# Reading a nanobody interface on HU-alpha

Target, DNA-binding protein HU-alpha from Pseudomonadota: MNKQQLIEIIAEENEITKDMATRTLNTMIRSIMTSVKNGEPVVLVGFGTFRQVKRKARVICNPHTGEKLELKPRSVPKFVPGTLFKQIVDEQNS

Starting nanobody, with residues counted straight along the chain: QVQLQESGGGLVQPGGSLRLSCAASGTDLRGNLMGWYRQAPGKERELVASIFYPDNTRYAESVEGRFTISRDNVKNTLYLQMNSLKPEDTAMYYCRDFIKRSWGQGTQVTVSS

Co-folded model of the target and the binder:
């Protein structure tokens, strides 16, 4: 399923225009990304949590030259699925 | 292959009740966004009700309080309980799987004195 197909489902089930469904979905996506960028998790009960995970700076040795290399710290987004989502996907609970 | 088969339609007097059934195969209704649509002669098909797991339900304003959508996960069957039926409820009723984009063949409901 791609973004356009998802928009069509939203528009159909909510009886709204595709244009309105598009704007709504874009606002949701942008809000999640901005909140996670700012280090504030987005918690959607039953679905999951979008959050930031930080990776520490590291020093590694260059195996070719023996030189020490510094790996920069990184922040990455992460999604942690909620219980309801896990249950729906699990065939044993179907 | 998803197959949806509606049943339970018929002729009923105003104020009467019917329960529609939609038997599904090739899909598990538990995890799906499912719905009932209706189409009266000369009108567009319209959403009547939808359901998502566990009991997230939604109704058209014209049927709220009179109709109840539900499902039986053991029988893999979607239901529409229709109470206090009105002549305006006369239509062909269709089962919908929104994700698989599947329709049933429909069952006719006719409300007339």
């Amino acid at each position: 399923m791609n973004k356009q197909q998802l928009i069509e489902i939203i528009a159909e089930e909510n009886e709204i225009t595709k244009d309105m469904a598009t704007r709504t979905l874009n606002t949701m996506i942008r809000s999640i990304m901005t909140s996670v960028k700012n280090g504030e998790p987005v918690v959607l009960v039953g679905f999951g949590t979008f959050r930031q995970v930080k990776r520490k700076a590291r020093v590694i040795c260059n195996p070719h030259t023996g030189e020490k290399l510094e790996l920069k710290p990184r922040s990455v987004p992460k999604f942690v699925p909620g219980t309801l989502f896990k249950q729906i996907v699990d065939e044993q609970n179907s | 292959q998803v197959q949806l088969q509606e049943s339970g339609g018929g002729l009923v007097q105003p104020g009467g009740s019917l329960r529609l059934s939609c038997a599904a195969s090739g899909t598990d209704l538990r995890g799906n966004l499912m719905g009932w649509y209706r189409q009266a002669p000369g009108k567009e098909r319209e959403l009547v009700a939808s359901i998502f797991y566990p009991d997230n339900t939604r109704y058209a304003e014209s049927v709220e309080g009179r109709f109840t959508i539900s499902r039986d996960n053991v029988k893999n069957t979607l239901y529409l309980q229709m109470n206090s039926l009105k002549p305006e409820d006369t239509a062909m009723y269709y089962c919908r799987d929104f994700i698989k984009r599947s329709w049933g063949q429909g069952t006719q409901v006719t409300v007339s004195s």

Every structure here, and every verdict on whether a change helps or hurts binding, is a computed prediction that no experiment has confirmed.

## CDR2 and CDR1 around E13 and I88

The first variant combines S50R and R58L, both in the binder's CDR2. It ranks far worse than the starting design, which stays the incumbent. In that design, S50 hydrogen-bonds to the target's E13, while R58 forms a salt bridge with E13 and hydrogen bonds to its backbone and to N14. The prediction settles on no reliable placement for the variant, so there are no new contacts to read. One likely factor is that leucine can't replace arginine's positive charge beside an acidic residue, but the two swaps were made together and the blame can't be divided.

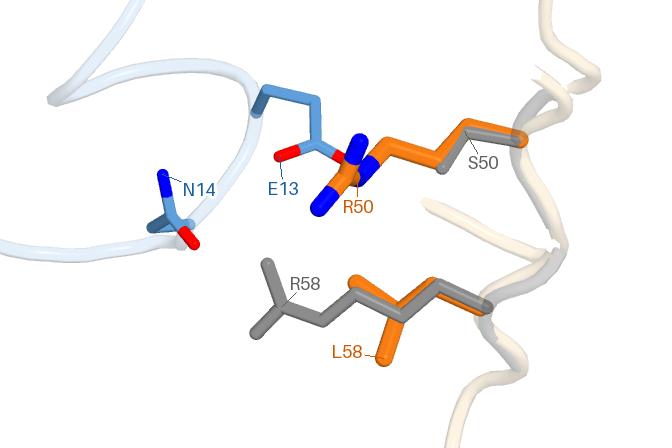
Close-up of S50R and R58L laid onto the earlier design's pose, near target residues E13 and N14, with old side chains in gray, new ones in orange and target residues in blue. Throughout, dashed lines are the polar contacts of just the one model drawn; a bond that most other predictions lack is treated as absent in the text.

The next variant carries G31T in CDR1 and F52W in CDR2. The modelled interface improves, and this variant becomes the incumbent. G31 only grazes the target's I88, whereas T31 rests against it. F52 touches I88 alone, and W52 covers both L84 and I88. Elsewhere, the binder's L47 gains E15 and F98 gains I9, while P54 loses L84 and I99 loses M1. The larger side chains probably help by covering more of the greasy surface, though the pair shares the credit.

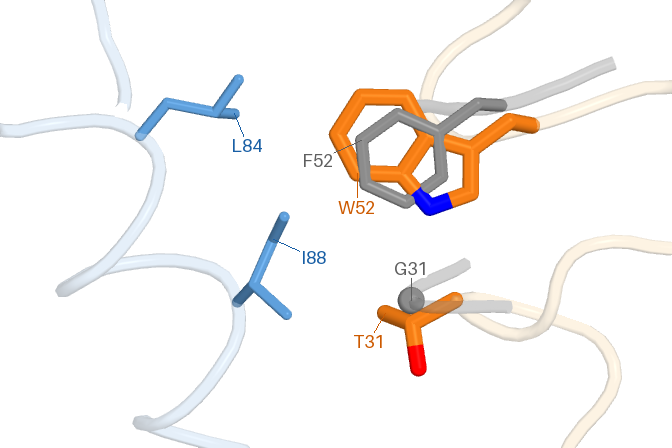
Close-up of G31T and F52W near target residues L84 and I88.

D28I, in CDR1, is tried alone. It ranks worse, so the incumbent stays. D28 has no steady contact with the target, while I28 sits against Q92. The swap therefore adds a contact and still loses ground. A plausible reading is that a greasy isoleucine is a poor match for a polar glutamine. Contacts differ in value, and counting them isn't enough.

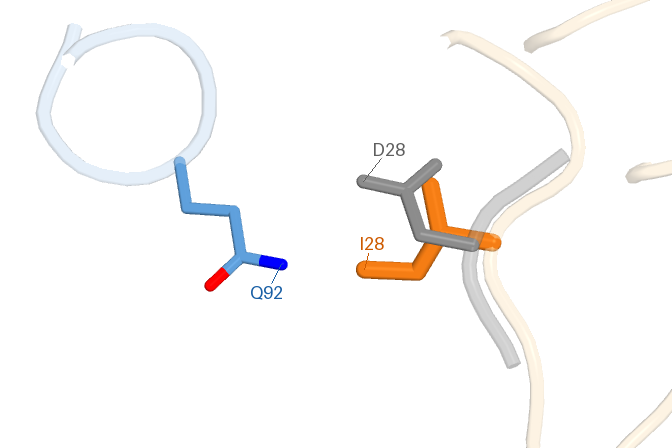
Close-up of D28I near target residue Q92.

## L33 and CDR3 along I9, E12 and E13

Here L33F in CDR1 is joined by F98W in CDR3. The variant ranks far worse than the incumbent, which is kept. L33 lies against the target's E13, and F98 spans I9, E12 and E13. Both replacements are bulkier, and the model finds no placement it can trust. Crowding is a reasonable suspicion, but neither swap was tested alone.

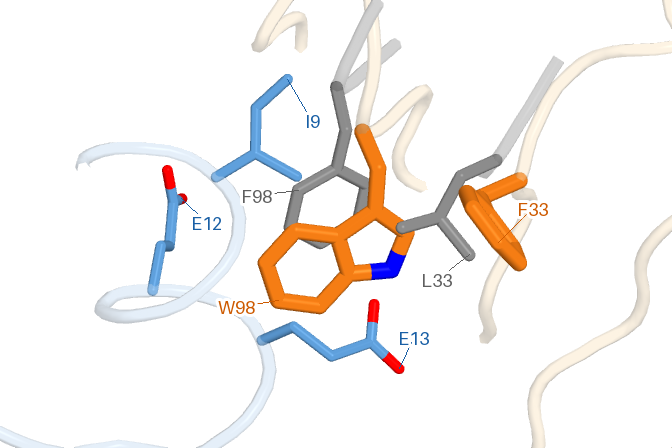
Close-up of L33F and F98W near target residues I9, E12 and E13.

The following variant makes two CDR3 swaps, R96F and F98I. Its modelled interface deteriorates sharply, and the incumbent remains in place. R96 makes a salt bridge with the target's E12, and F98 has the same three neighbours as before. Again the prediction offers no dependable pose. Phenylalanine carries no charge to pair with E12, which may account for part of the loss. How much comes from F98I is unknown.

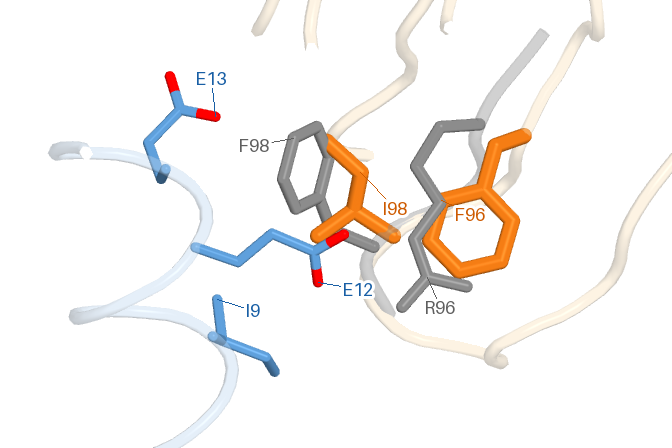
Close-up of R96F and F98I near target residues I9, E12 and E13.

L33E in CDR1 now comes with S50R in CDR2. This pair also ranks far worse, and the incumbent holds. Both original residues meet E13, L33 by lying against it and S50 through a hydrogen bond. The variant has no trustworthy pose. Glutamate at position 33 would put a negative charge near the target's own, and repulsion is a likely cost. S50R has now appeared in two poor pairs, so a positive charge near E13 is evidently not enough to rescue either one, but its own effect hasn't been isolated.

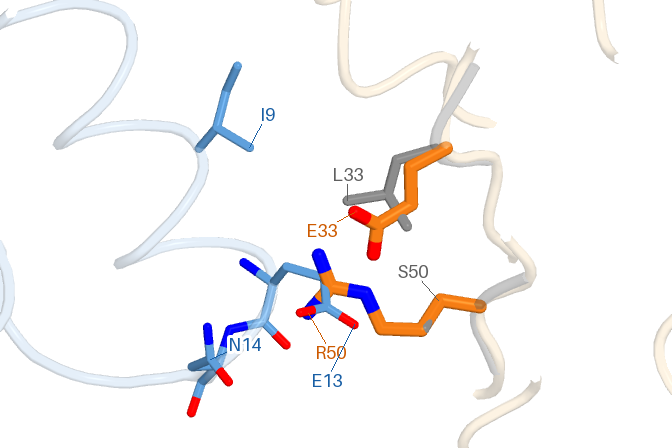
Close-up of L33E and S50R laid onto the earlier design's pose, near target residues I9, E13 and N14.

## Y53 and position 54 at L84, I88 and E91

Y53Q is a single swap in CDR2. It ranks worse, and the incumbent is unchanged. Y53 lies across the target's L84 and I88, while Q53 manages only a glancing touch on I88. Nearby, F98 loses I9, and Y37 trades a hydrogen bond to E12's backbone for one to its side chain. The simplest inference is that a polar, ringless side chain covers these two hydrophobic residues poorly. Because nothing else was changed, the predicted loss belongs to this swap.

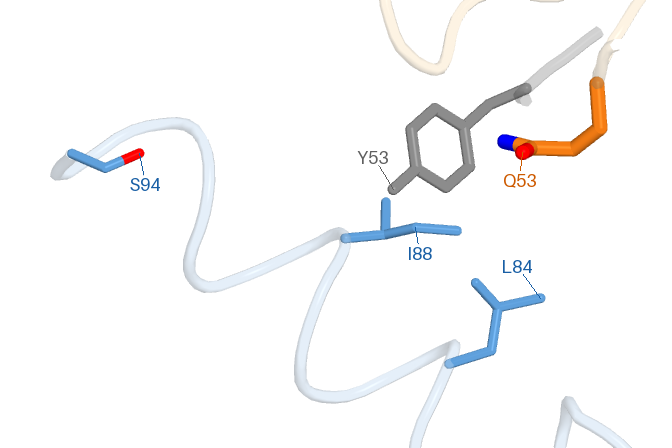
Close-up of Y53Q near target residues L84, I88 and S94.

Next, L29I in CDR1 is paired with P54K in CDR2. The variant ranks better and becomes the incumbent. Residue 29 has no steady contact before or after. P54 has none either, and K54 lightly reaches L84 and Q87. Most of the changes are in neighbouring residues: R30 gains a hydrogen bond to the backbone of Q92, and T31 and Y53 both reach E91. In exchange, R58 loses its salt bridge with E13, though it keeps a hydrogen bond to N14, and R101 loses its salt bridge with E8. The contacts don't show which swap matters, or why the trade is favorable.

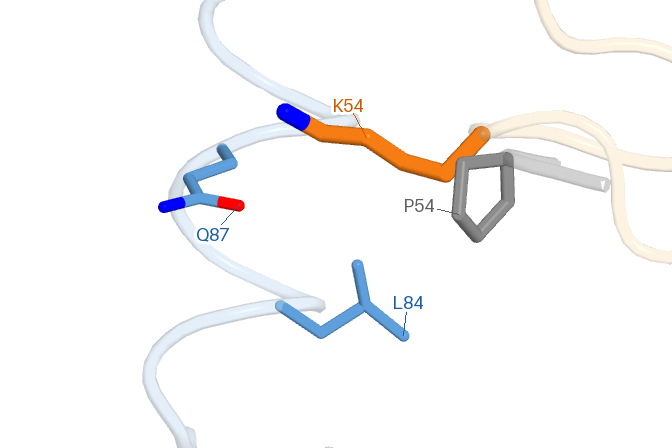
Close-up of P54K near target residues L84 and Q87.

Two neighbouring CDR2 residues change in the next variant, Y53L and K54S. It ranks worse, so the incumbent stands. Y53 now touches L84, I88 and E91 and hydrogen-bonds to E91, but L53 keeps only L84. S54 has no steady contact. The losses spread into CDR1, where R30 gives up its salt bridge with E91 and its bond to Q92's backbone, and T31 leaves E91. S50 gains contact with E13, and R101 regains its salt bridge with E8, yet neither makes up the difference. Leucine is greasy enough for L84 but has no hydroxyl to bond with E91, which may explain part of the result. The serine's share is unclear.

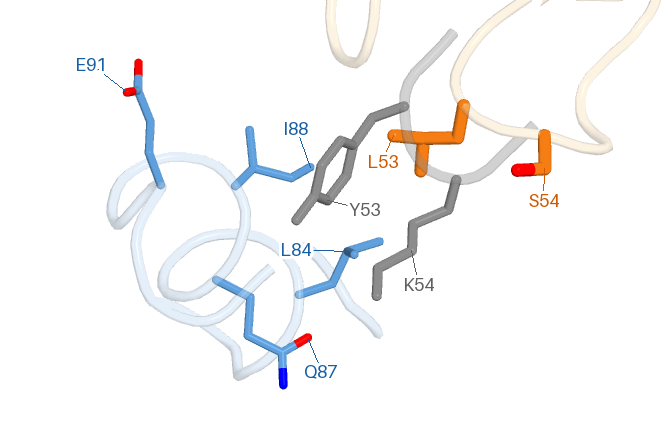
Close-up of Y53L and K54S near target residues L84, Q87, I88 and E91.

## CDR1 beside E91 and Q92

N32S is a lone swap in CDR1. The modelled interface improves, and the variant is the new incumbent. Neither N32 nor S32 has a steady contact with the target. The one listed gain is the salt bridge between the binder's R101 and the target's E8, made by a different loop. That same bridge also returned in the Y53L/K54S variant, which ranked worse, so it can't be a sufficient explanation. The swap earns the predicted gain, but the contacts don't show how.

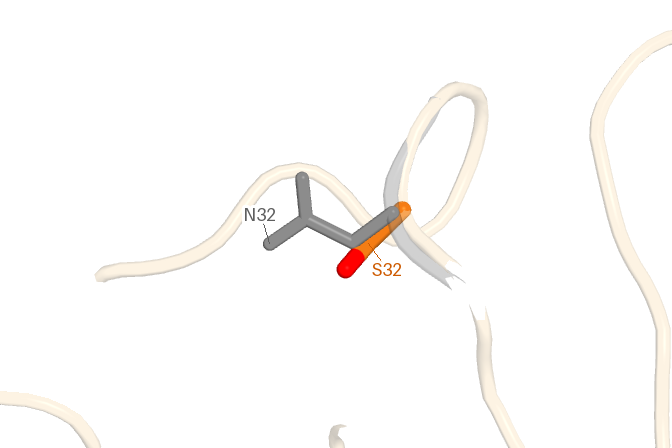
Close-up of N32S, with no target residue close enough to be drawn.

D28Q in CDR1 then joins Y53F in CDR2. The variant ranks far worse, and the incumbent is retained. D28 lightly touches the target's Q92, and Q28 has no steady contact. F53 still covers L84, I88 and E91, but it loses Q87 and the hydrogen bond to E91. T31 also lets go of E91. Phenylalanine keeps tyrosine's ring and drops only its hydroxyl, so the missing polar contact is a reasonable suspect. D28Q may contribute as well.

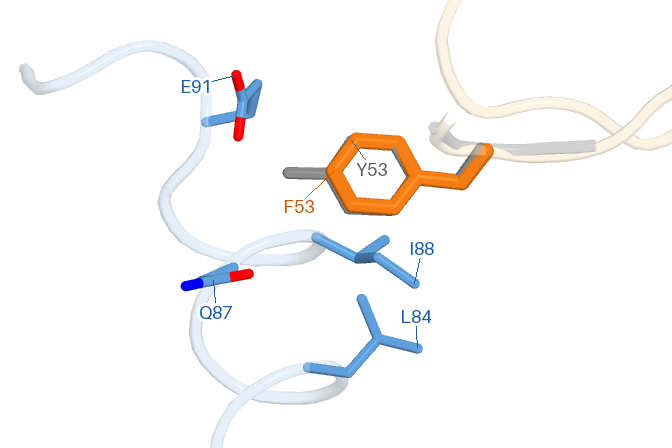
Close-up of Y53F near target residues L84, Q87, I88 and E91.

Both swaps in the next variant, D28I and R30K, fall in CDR1. It ranks far worse than the incumbent, which is kept. D28 grazes Q92, while R30 lies against E91 and forms a salt bridge with it. The model gives no reliable pose for the pair. Lysine keeps the positive charge, so a simple loss of charge can't be the reason. D28I had already ranked worse alone in an earlier background, which leaves the effect of R30K open.

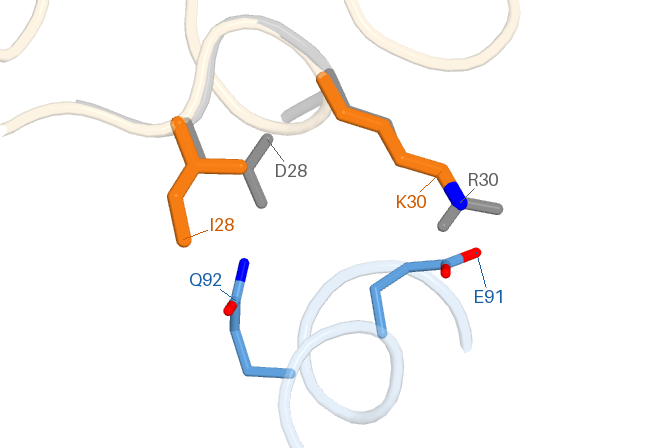
Close-up of D28I and R30K laid onto the earlier design's pose, near target residues E91 and Q92.

## R58, F98 and I99 from N14 to M1

R58Y in CDR2 is combined with I99V in CDR3. The modelled interface deteriorates severely, and the incumbent stays. R58 hydrogen-bonds to the target's N14, and I99 rests on M1. No dependable pose emerges for the variant. Tyrosine lacks arginine's positive charge in a neighbourhood that includes E13 and E15, while valine is only slightly smaller than isoleucine. That makes R58Y the more obvious suspect, but the pairing doesn't prove it.

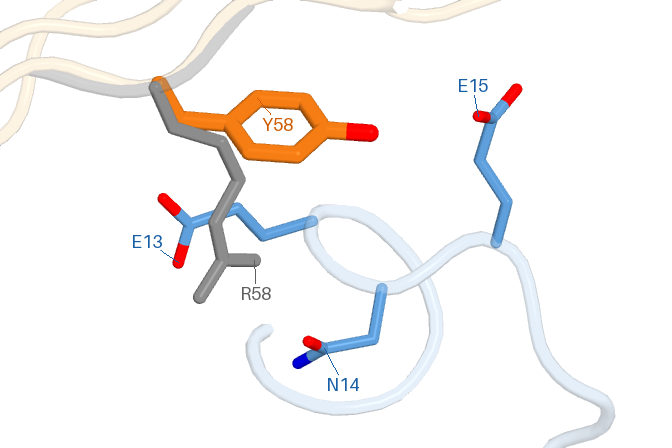
Close-up of R58Y laid onto the earlier design's pose, near target residues E13, N14 and E15.

F98N and I99F alter adjacent CDR3 residues. This variant ranks far worse, and the incumbent is unchanged. F98 spans I9, E12 and E13, and I99 touches M1. The prediction again lacks a trustworthy placement. Asparagine is small and polar, so it probably covers I9 less well than phenylalanine does. Whether the larger ring at position 99 adds to the harm can't be told.

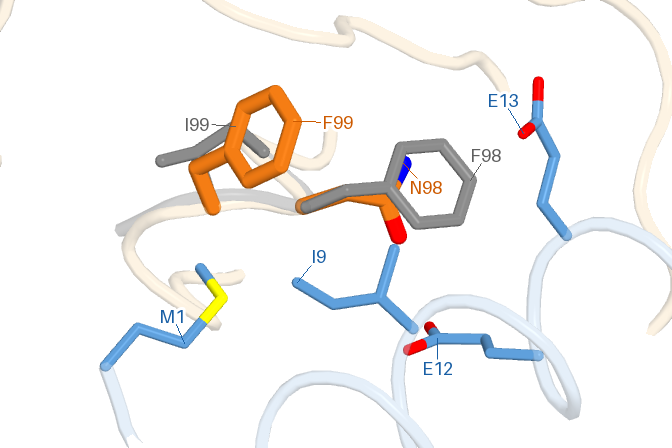
Close-up of F98N and I99F laid onto the earlier design's pose, near target residues M1, I9, E12 and E13.

## W52 and D28 at either end of the L84–Q92 stretch

The next variant puts D28I in CDR1 together with W52F in CDR2. It ranks far worse, and the incumbent holds. W52 covers the target's L84 and I88, and D28 lightly touches Q92. The model settles on no reliable pose. Phenylalanine is smaller than tryptophan and may cover less of that hydrophobic pair, but D28I clouds the comparison.

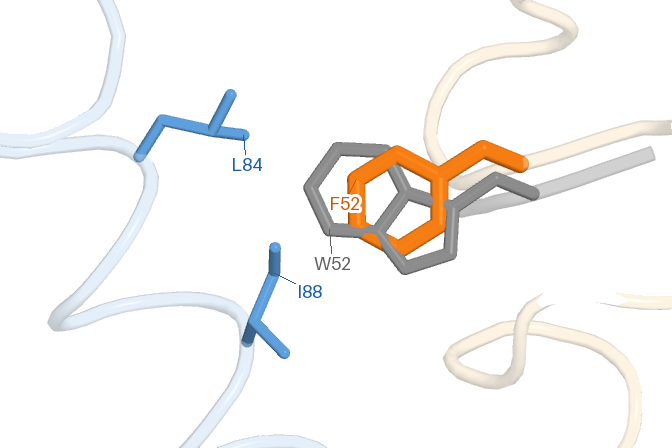
Close-up of W52F near target residues L84 and I88.

D28I is also made alone on this incumbent. It ranks far worse, and the incumbent is kept. The only direct contact at stake is D28's light touch on Q92, and the variant has no dependable pose. Exchanging a charged side chain for a greasy one near polar Q92 is a plausible cause, though so slight a contact hardly explains so large a drop. The result also bears on the earlier pairs: D28I is damaging enough by itself that neither R30K nor W52F can be blamed for theirs.

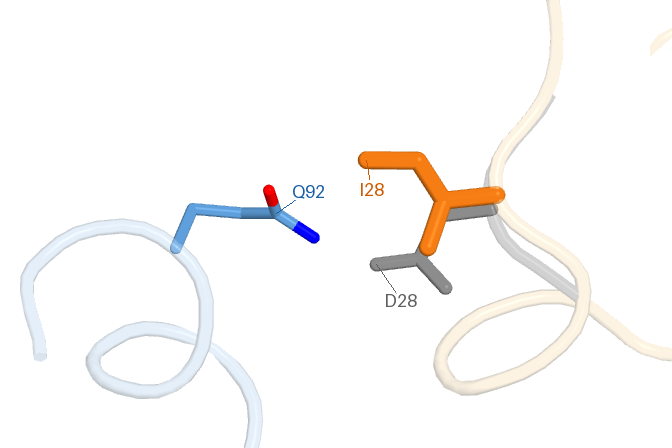
Close-up of D28I laid onto the earlier design's pose, near target residue Q92.

The incumbent left standing is the overall best. It carries L29I, G31T, N32S, F52W and P54K, and it ranks far better than the starting design, with moderate confidence in its modelled interface.

Best design: QVQLQESGGGLVQPGGSLRLSCAASGTDIRTSLMGWYRQAPGKERELVASIWYKDNTRYAESVEGRFTISRDNVKNTLYLQMNSLKPEDTAMYYCRDFIKRSWGQGTQVTVSS

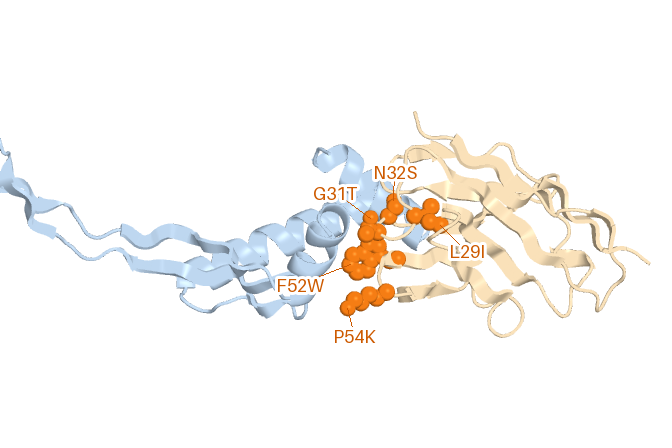
The whole complex, with the target in pale blue, the binder in pale orange, and the side chains that differ from the start shown as orange spheres.

## What HU-alpha wants from a binder

The predictions favor a binder that sets broad aromatic side chains on the target's hydrophobic patches and places polar or positive groups beside its many glutamates.

Position 53 gives the clearest lesson. Tyrosine covers L84 and I88 and hydrogen-bonds to E91. Glutamine alone ranks worse, and leucine and phenylalanine each appear in losing pairs. The site seems to want both a ring and a hydroxyl. Tryptophan at 52 suits the same patch, although its support comes only from paired swaps.

On the other side, F98 spans I9, E12 and E13. Tryptophan, isoleucine and asparagine all fail there, each alongside another swap, so keeping phenylalanine is the cautious choice. The same caution applies to L33 against E13, and to I99 on M1.

Positive charge belongs where it meets an acid. In the best design, R96 pairs with E12, R101 with E8 and R30 with E91, while R58 bonds to N14. Replacing R96 or R58 with an uncharged residue always coincided with a large predicted loss, though never in isolation. Lysine at 30 remains an open question, and R101 was never varied. Charge isn't welcome everywhere, either: arginine at 50 appears only in failing pairs, so the small serine that bonds to E13 is the safer option.

In CDR1, threonine at 31 and serine at 32 are favored, the first as part of a pair and the second by itself. D28 should stay, since isoleucine there ranks worse alone in two backgrounds. Lysine at 54 arrived in a winning pair and reaches L84 and Q87 in the best design, so it is worth keeping, with its own share unproven.

What to avoid is greasy bulk beside Q92, added negative charge near E13, and the assumption that a new contact is always a gain.